Design review of a minibinder for the molybdopterin synthase sulfur carrier subunit

The starting design was a 74-residue minibinder that lay with its first and third helices against the molybdopterin synthase sulfur carrier subunit from Opitutae. Nothing was measured in a lab: structures and outcomes alike were computed.

Target sequence: MSRPIHVRFFAILREQAGVSTLTLDTVSPDAATLYAELQGRCPGLTFPVALLKVSRNEAYVDLTTPLAAGDRVVFIPPVAGG

Starting binder sequence: PVYTKDSAAEVINVGLAALKTLTTSDSRRRKTRAVDNFERLSNAFVRDAPELASDDDRDDFALLGRILRTELAQ

In silico complex, binder last:
Amino acid sequence: MSRPIHVRFFAILREQAGVSTLTLDTVSPDAATLYAELQGRCPGLTFPVALLKVSRNEAYVDLTTPLAAGDRVVFIPPVAGG
Amino acid sequence: PVYTKDSAAEVINVGLAALKTLTTSDSRRRKTRAVDNFERLSNAFVRDAPELASDDDRDDFALLGRILRTELAQ
Repeated sequence: MSRPIHVRFFAILREQAGVSTLTLDTVSPDAATLYAELQGRCPGLTFPVALLKVSRNEAYVDLTTPLAAGDRVVFIPPVAGG
Repeated sequence: PVYTKDSAAEVINVGLAALKTLTTSDSRRRKTRAVDNFERLSNAFVRDAPELASDDDRDDFALLGRILRTELAQ
């Protein structure tokens, strides 16, 4: 079922995606699948999904946690090394 | 402190480090201190150099702060 998902990118992910936020209608069932879809739309988004954390509606969740219509998803990169 | 155009990214990185501490440390004191430190730094930056913190930056700080507090309360 295609439904709207609100996406926000932090830090390096914002730079790679070229936008801070976007809303897309998607059938992707979880954040991992959604990220792959976003990489197709934003070719510069090259950061590997395996290194990311994700929040859904301001709560930390697994990449495989199901998404629902209207969810606010934030992709969170690891802390930059010093 | 001297603020630059890179300061917003540095503040966010402190918040990301706090999130890492919340998921890796067994110490409630270290977790609380990490979150407090992020909030203190982000608040000071926005207060003292508002022209360098975009609306997106301020939204990031607020959102990351809420994520951190939700995780700290676990």

On binder helix 1, Asn13 and Leu16 met the target's loop at Val79 and Ala80, while Leu19 and Thr23 rested on target Ile76 and Tyr60, respectively. On helix 3, Asp56 and Asp60 faced target Arg8 and Arg14, and Leu63 and Leu64 covered target Phe10. Farther along that helix, Arg66 and Ile67 met target Glu58, and Glu71 reached target Tyr60.

1. With D59F, on helix 3, predicted binding stayed about the same. Binder Asp59 had only grazed target Arg8, whereas phenylalanine lay against it, and binder Asp56 gained a salt bridge to the same arginine. The added contact brought no clear benefit, so the starting design was kept.

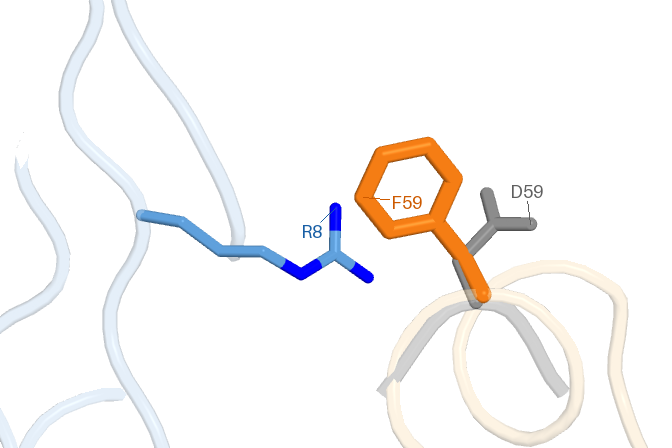
D59F beside target Arg8, with the old side chain in gray, the new one in orange and the target residue in blue. Dashes in these pictures mark polar contacts in a single prediction; the text counts only contacts that most of the models share.

2. After D59E, the binder showed a predicted gain in affinity over the starting design. Glutamate kept the negative charge and, being one carbon longer, settled against Arg8 on the target's strand. A polar side chain with more reach probably suited this arginine. The mutant became the best design so far.

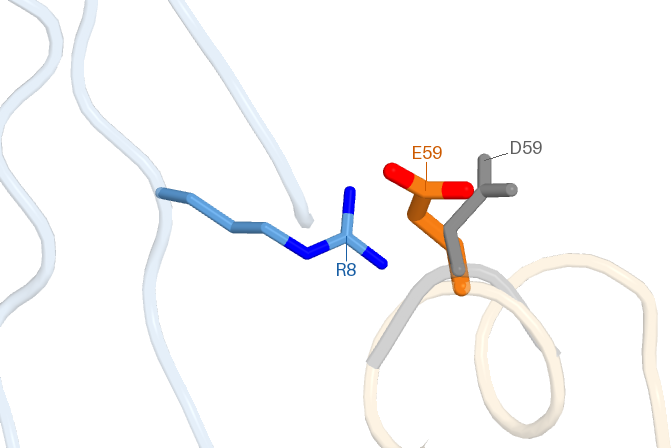
D59E beside target Arg8.

3. The next mutant combined N43A and D60S, and its computed affinity was raised relative to the best design so far. Position 43, on helix 2, had no lasting target contact before or after. On helix 3, Ser60 stayed against target Phe10 but replaced the aspartate's salt bridges to target Arg8 and Arg14 with a hydrogen bond to Arg8. Binder Asp56 picked up a salt bridge to Arg14 and lost its backbone hydrogen bond to Arg8. Thinning a crowded acidic cluster may have helped, but neither mutation was tested alone. Both were carried forward.

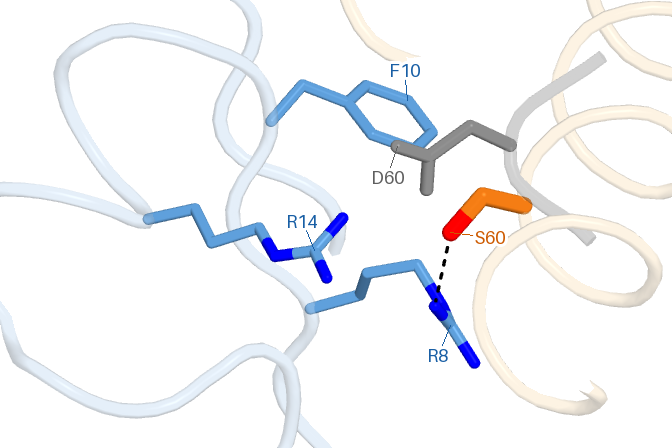
D60S with target Arg8, Phe10 and Arg14.

4. With R66E in place, modelled binding fell. Arg66, on binder helix 3, had formed a salt bridge with target Glu58, and the mutation put two negative charges side by side instead. Repulsion in place of attraction was the likely cause, although binder Ala17 also lost contact with target Val79. Arg66 was retained.

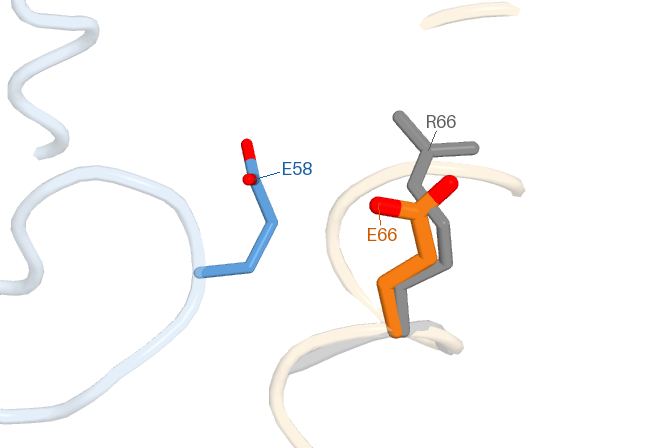
R66E beside target Glu58.

5. With E59S and I67V together, predicted binding went down sharply. Binder Ser59 offered target Arg8 a hydrogen bond where Glu59 had by now formed a salt bridge. Farther along helix 3, the smaller Val67 still touched target Glu58 but no longer reached target Val74, and binder Arg66 lost its pairing with Glu58. Either mutation could have contributed, and neither was kept.

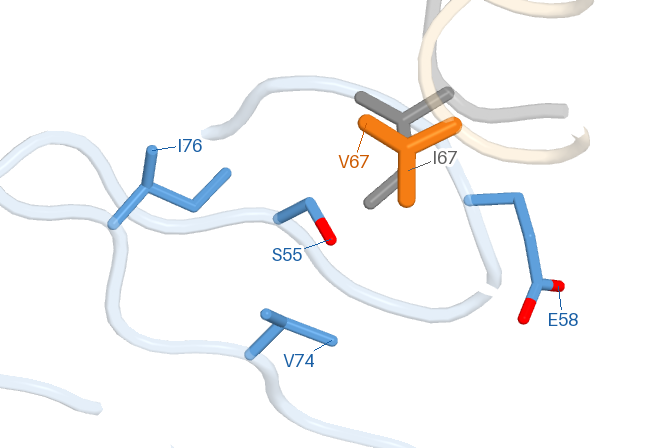
I67V with target Ser55, Glu58, Val74 and Ile76.

6. After L64Y, the binder showed a large loss in computed affinity. Like the leucine, the tyrosine on helix 3 sat against target Phe10, and it also reached target Ile76. However, binder Leu19 moved from Ile76 to target Lys53, and binder Ser60 came off Phe10. The bulkier, more polar ring seemed to disturb a closely fitted hydrophobic patch, and Leu64 stayed.

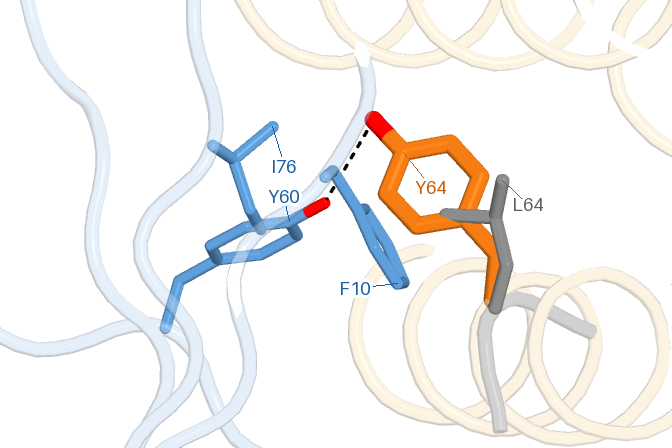
L64Y with target Phe10, Tyr60 and Ile76.

7. L16R was paired with D56P, and expected affinity was greatly lowered relative to the best design so far. Binder Leu16 had rested on target Val79, while binder Asp56 had bridged target Arg8 and Arg14 and hydrogen-bonded to target Ser20. The mutant could not be placed reliably, so its contacts were unknown. A charge at a hydrophobic contact, the loss of an acid and a proline in helix 3 were all plausible liabilities. Both mutations were dropped.

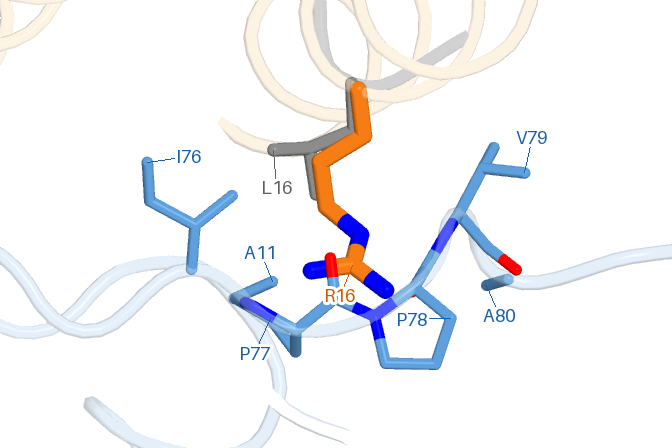
L16R, with the mutant laid onto the earlier design's pose, near target Ala11 and Ile76 through Ala80.

8. With L16D and L63S in place, predicted binding fell steeply. The binder shifted on the target, and its Asp16 traded the leucine's contact with target Val79 for a salt bridge to target Arg14 and a hydrogen bond to the backbone of target Ala11. Binder Ser63 touched only target Phe10, where leucine had also covered Arg8 and Glu58. Binder Leu19 left target Tyr60 and Ile76. The new polar contacts apparently could not replace the lost hydrophobic ones, and the pair was set aside.

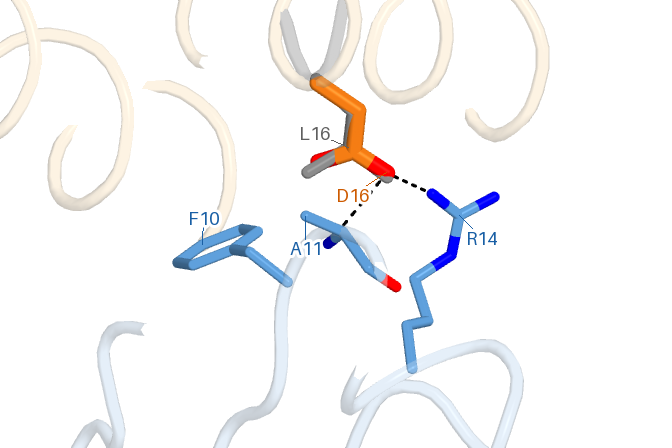
L16D, with the old binder laid onto the new pose, near target Phe10, Ala11 and Arg14.

9. With L19F, on helix 1, modelled binding went up by a large margin. Phenylalanine kept the leucine's contacts with target Tyr60 and Ile76 and extended to target Lys53. Binder Thr23 also came against Tyr60, and binder Thr70 against target Glu58. The broad ring probably covered this surface more fully and helped seat both helices. This mutant became the best design so far.

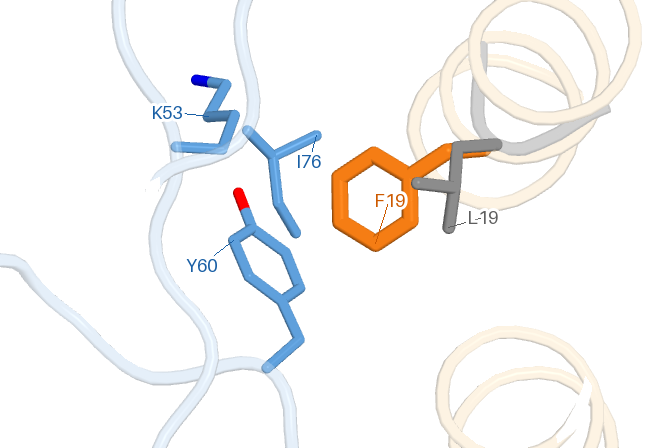
L19F with target Lys53, Tyr60 and Ile76.

10. After N13D, predicted affinity was roughly on a par with the best design so far. Asn13, on binder helix 1, had lain against target Ala80 and hydrogen-bonded to its backbone, whereas aspartate only skimmed target Ala11, Val79 and Ala80. That bond therefore seemed to contribute little. The mutation was not adopted.

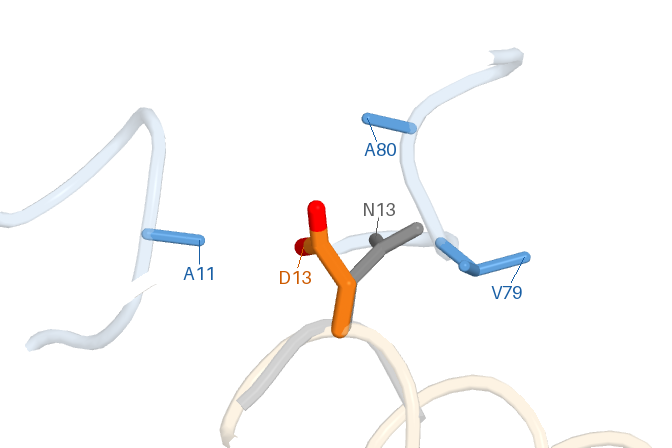
N13D with target Ala11, Val79 and Ala80.

11. The next mutation was I67L, which lowered computed affinity. Binder Ile67 had touched target Ser55, Glu58 and Val74. Leucine kept Glu58 but left the two strand residues for target Tyr60, where it also made a backbone hydrogen bond. On helix 1, Asn13 lost target Ala80 and Thr23 lost Tyr60. Since the two side chains are the same size, isoleucine's branching probably fitted better, and it was retained.

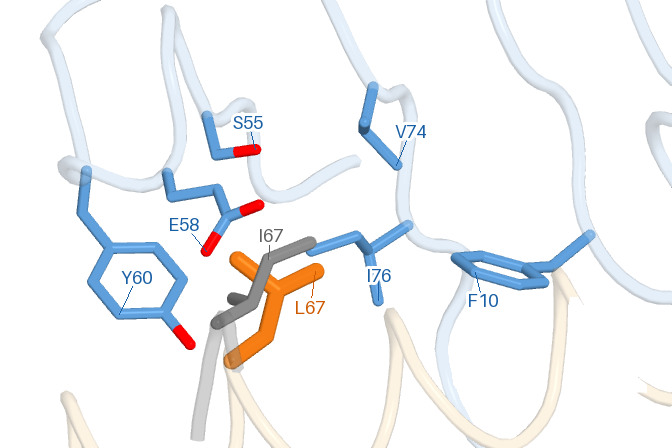
I67L with target Phe10, Ser55, Glu58, Tyr60, Val74 and Ile76.

12. With T23N and R66N in place, expected binding fell far below the best design so far. Binder Asn23 hardly reached target Tyr60, on which threonine had rested, and binder Asn66 reduced the salt bridge with target Glu58 to a hydrogen bond. Binder Asn13 and Ala17 also came away from the target's loop, although binder Ile12 and Glu71 gained contacts. The result fitted a preference for positive charge at position 66 without isolating it. Neither mutation was kept.

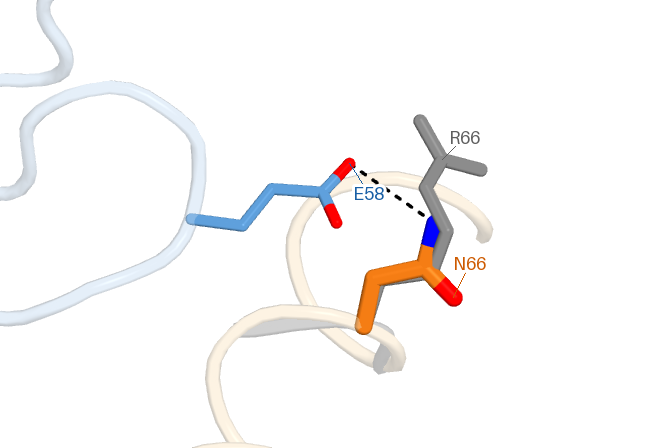
R66N beside target Glu58.

13. With F19L and T23F, predicted binding went down markedly. The pair moved the aromatic ring one turn along helix 1, so that Phe23 covered target Lys53 and Tyr60 while Leu19 held only target Ile76. Binder Ile67 gained a contact with Ile76, but binder Leu16, Thr70 and Glu71 lost theirs with target Pro77, Glu58 and Tyr60, respectively. A ring at position 23 was apparently no substitute for one at 19, and the mutant was discarded.

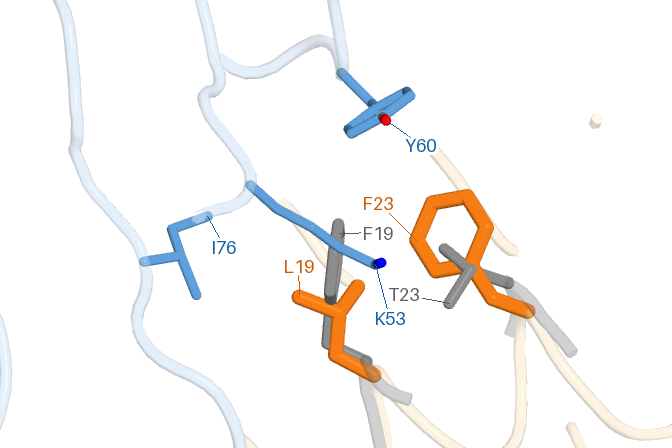
F19L and T23F with target Lys53, Tyr60 and Ile76.

14. After E71Y, the binder showed a loss in modelled affinity. Both side chains, near the end of helix 3, lay against target Tyr60, and binder Thr70 lost its contact with target Ala59. These small differences did not clearly explain the result. Glu71 stayed.

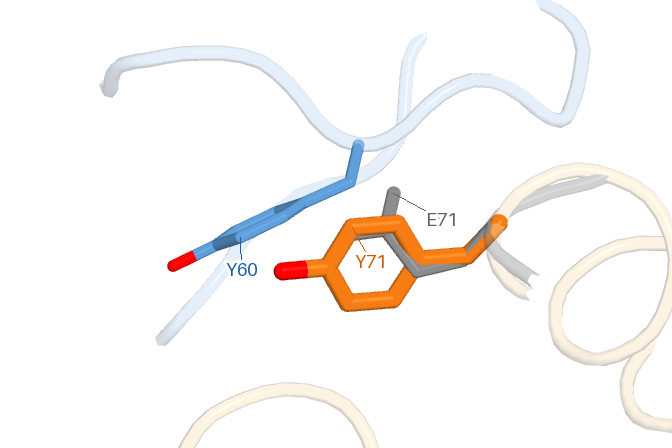
E71Y beside target Tyr60.

15. D56Y and L63H came together on helix 3, and predicted affinity was much lowered. Tyr56 only brushed the target, giving up the aspartate's bonds to target Arg8, Arg14 and Ser20, and binder Asp57 lost its own salt bridge to Arg14. Binder His63 hydrogen-bonded to target Glu58 but no longer covered target Phe10. Lost charge pairing and lost hydrophobic contact may both have mattered, and neither mutation was carried forward.

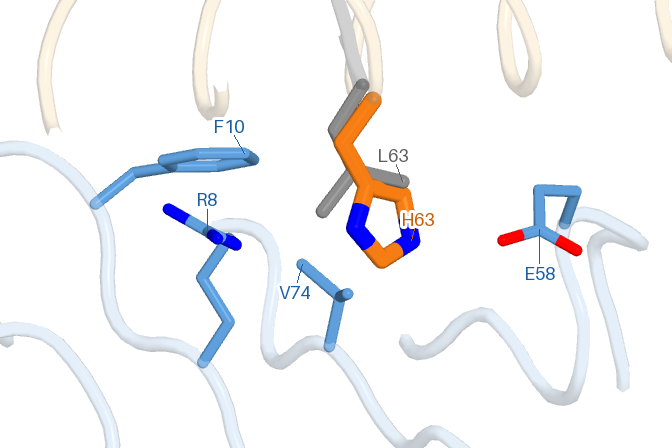
L63H with target Arg8, Phe10, Glu58 and Val74.

16. With E59Q in place, computed binding stayed about level. Binder Gln59 made a hydrogen bond to target Arg8 instead of a salt bridge. Taken with the earlier mutants at this position, that suggested length and polarity mattered more than charge. Glu59 was retained.

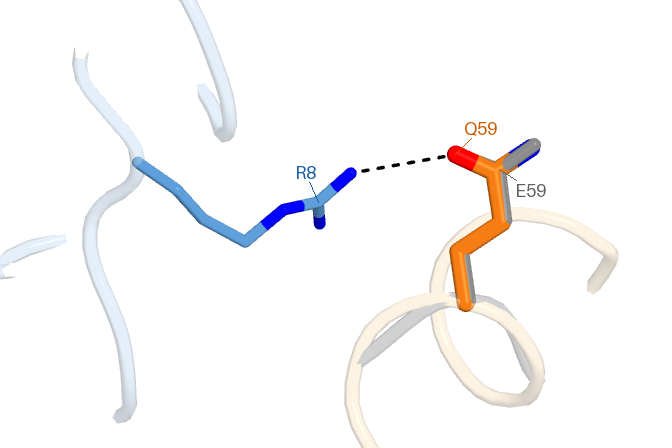
E59Q beside target Arg8.

The best design overall was mutant 9, which carried L19F, N43A, D59E and D60S. It was predicted to bind far better than the starting design, and its interface was modelled with confidence.

Final binder sequence: PVYTKDSAAEVINVGLAAFKTLTTSDSRRRKTRAVDNFERLSAAFVRDAPELASDDDRESFALLGRILRTELAQ

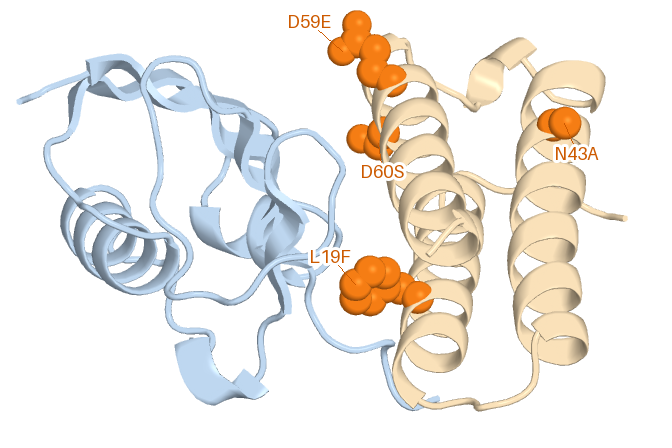
The whole final complex, with the target in pale blue, the binder in pale orange and the side chains that differ from the start as orange spheres.

The predictions favored a closely fitted hydrophobic center: an aromatic ring at binder position 19 against target Lys53, Tyr60 and Ile76, leucine at 64 on target Phe10, and isoleucine at 67 on target Ser55 and Val74. Around it, they favored a positive side chain at 66 opposite target Glu58, a long polar one at 59 beside target Arg8, and glutamate over tyrosine at 71. Paired mutations gave less direct support for leucines at 16 and 63, threonine at 23, serine at 60 and an acid at 56 facing target Arg8 and Arg14. They argued against a negative charge at 66, tyrosine at 64, leucine at 67, and polar replacements for the binder's leucines on target Val79 and Phe10.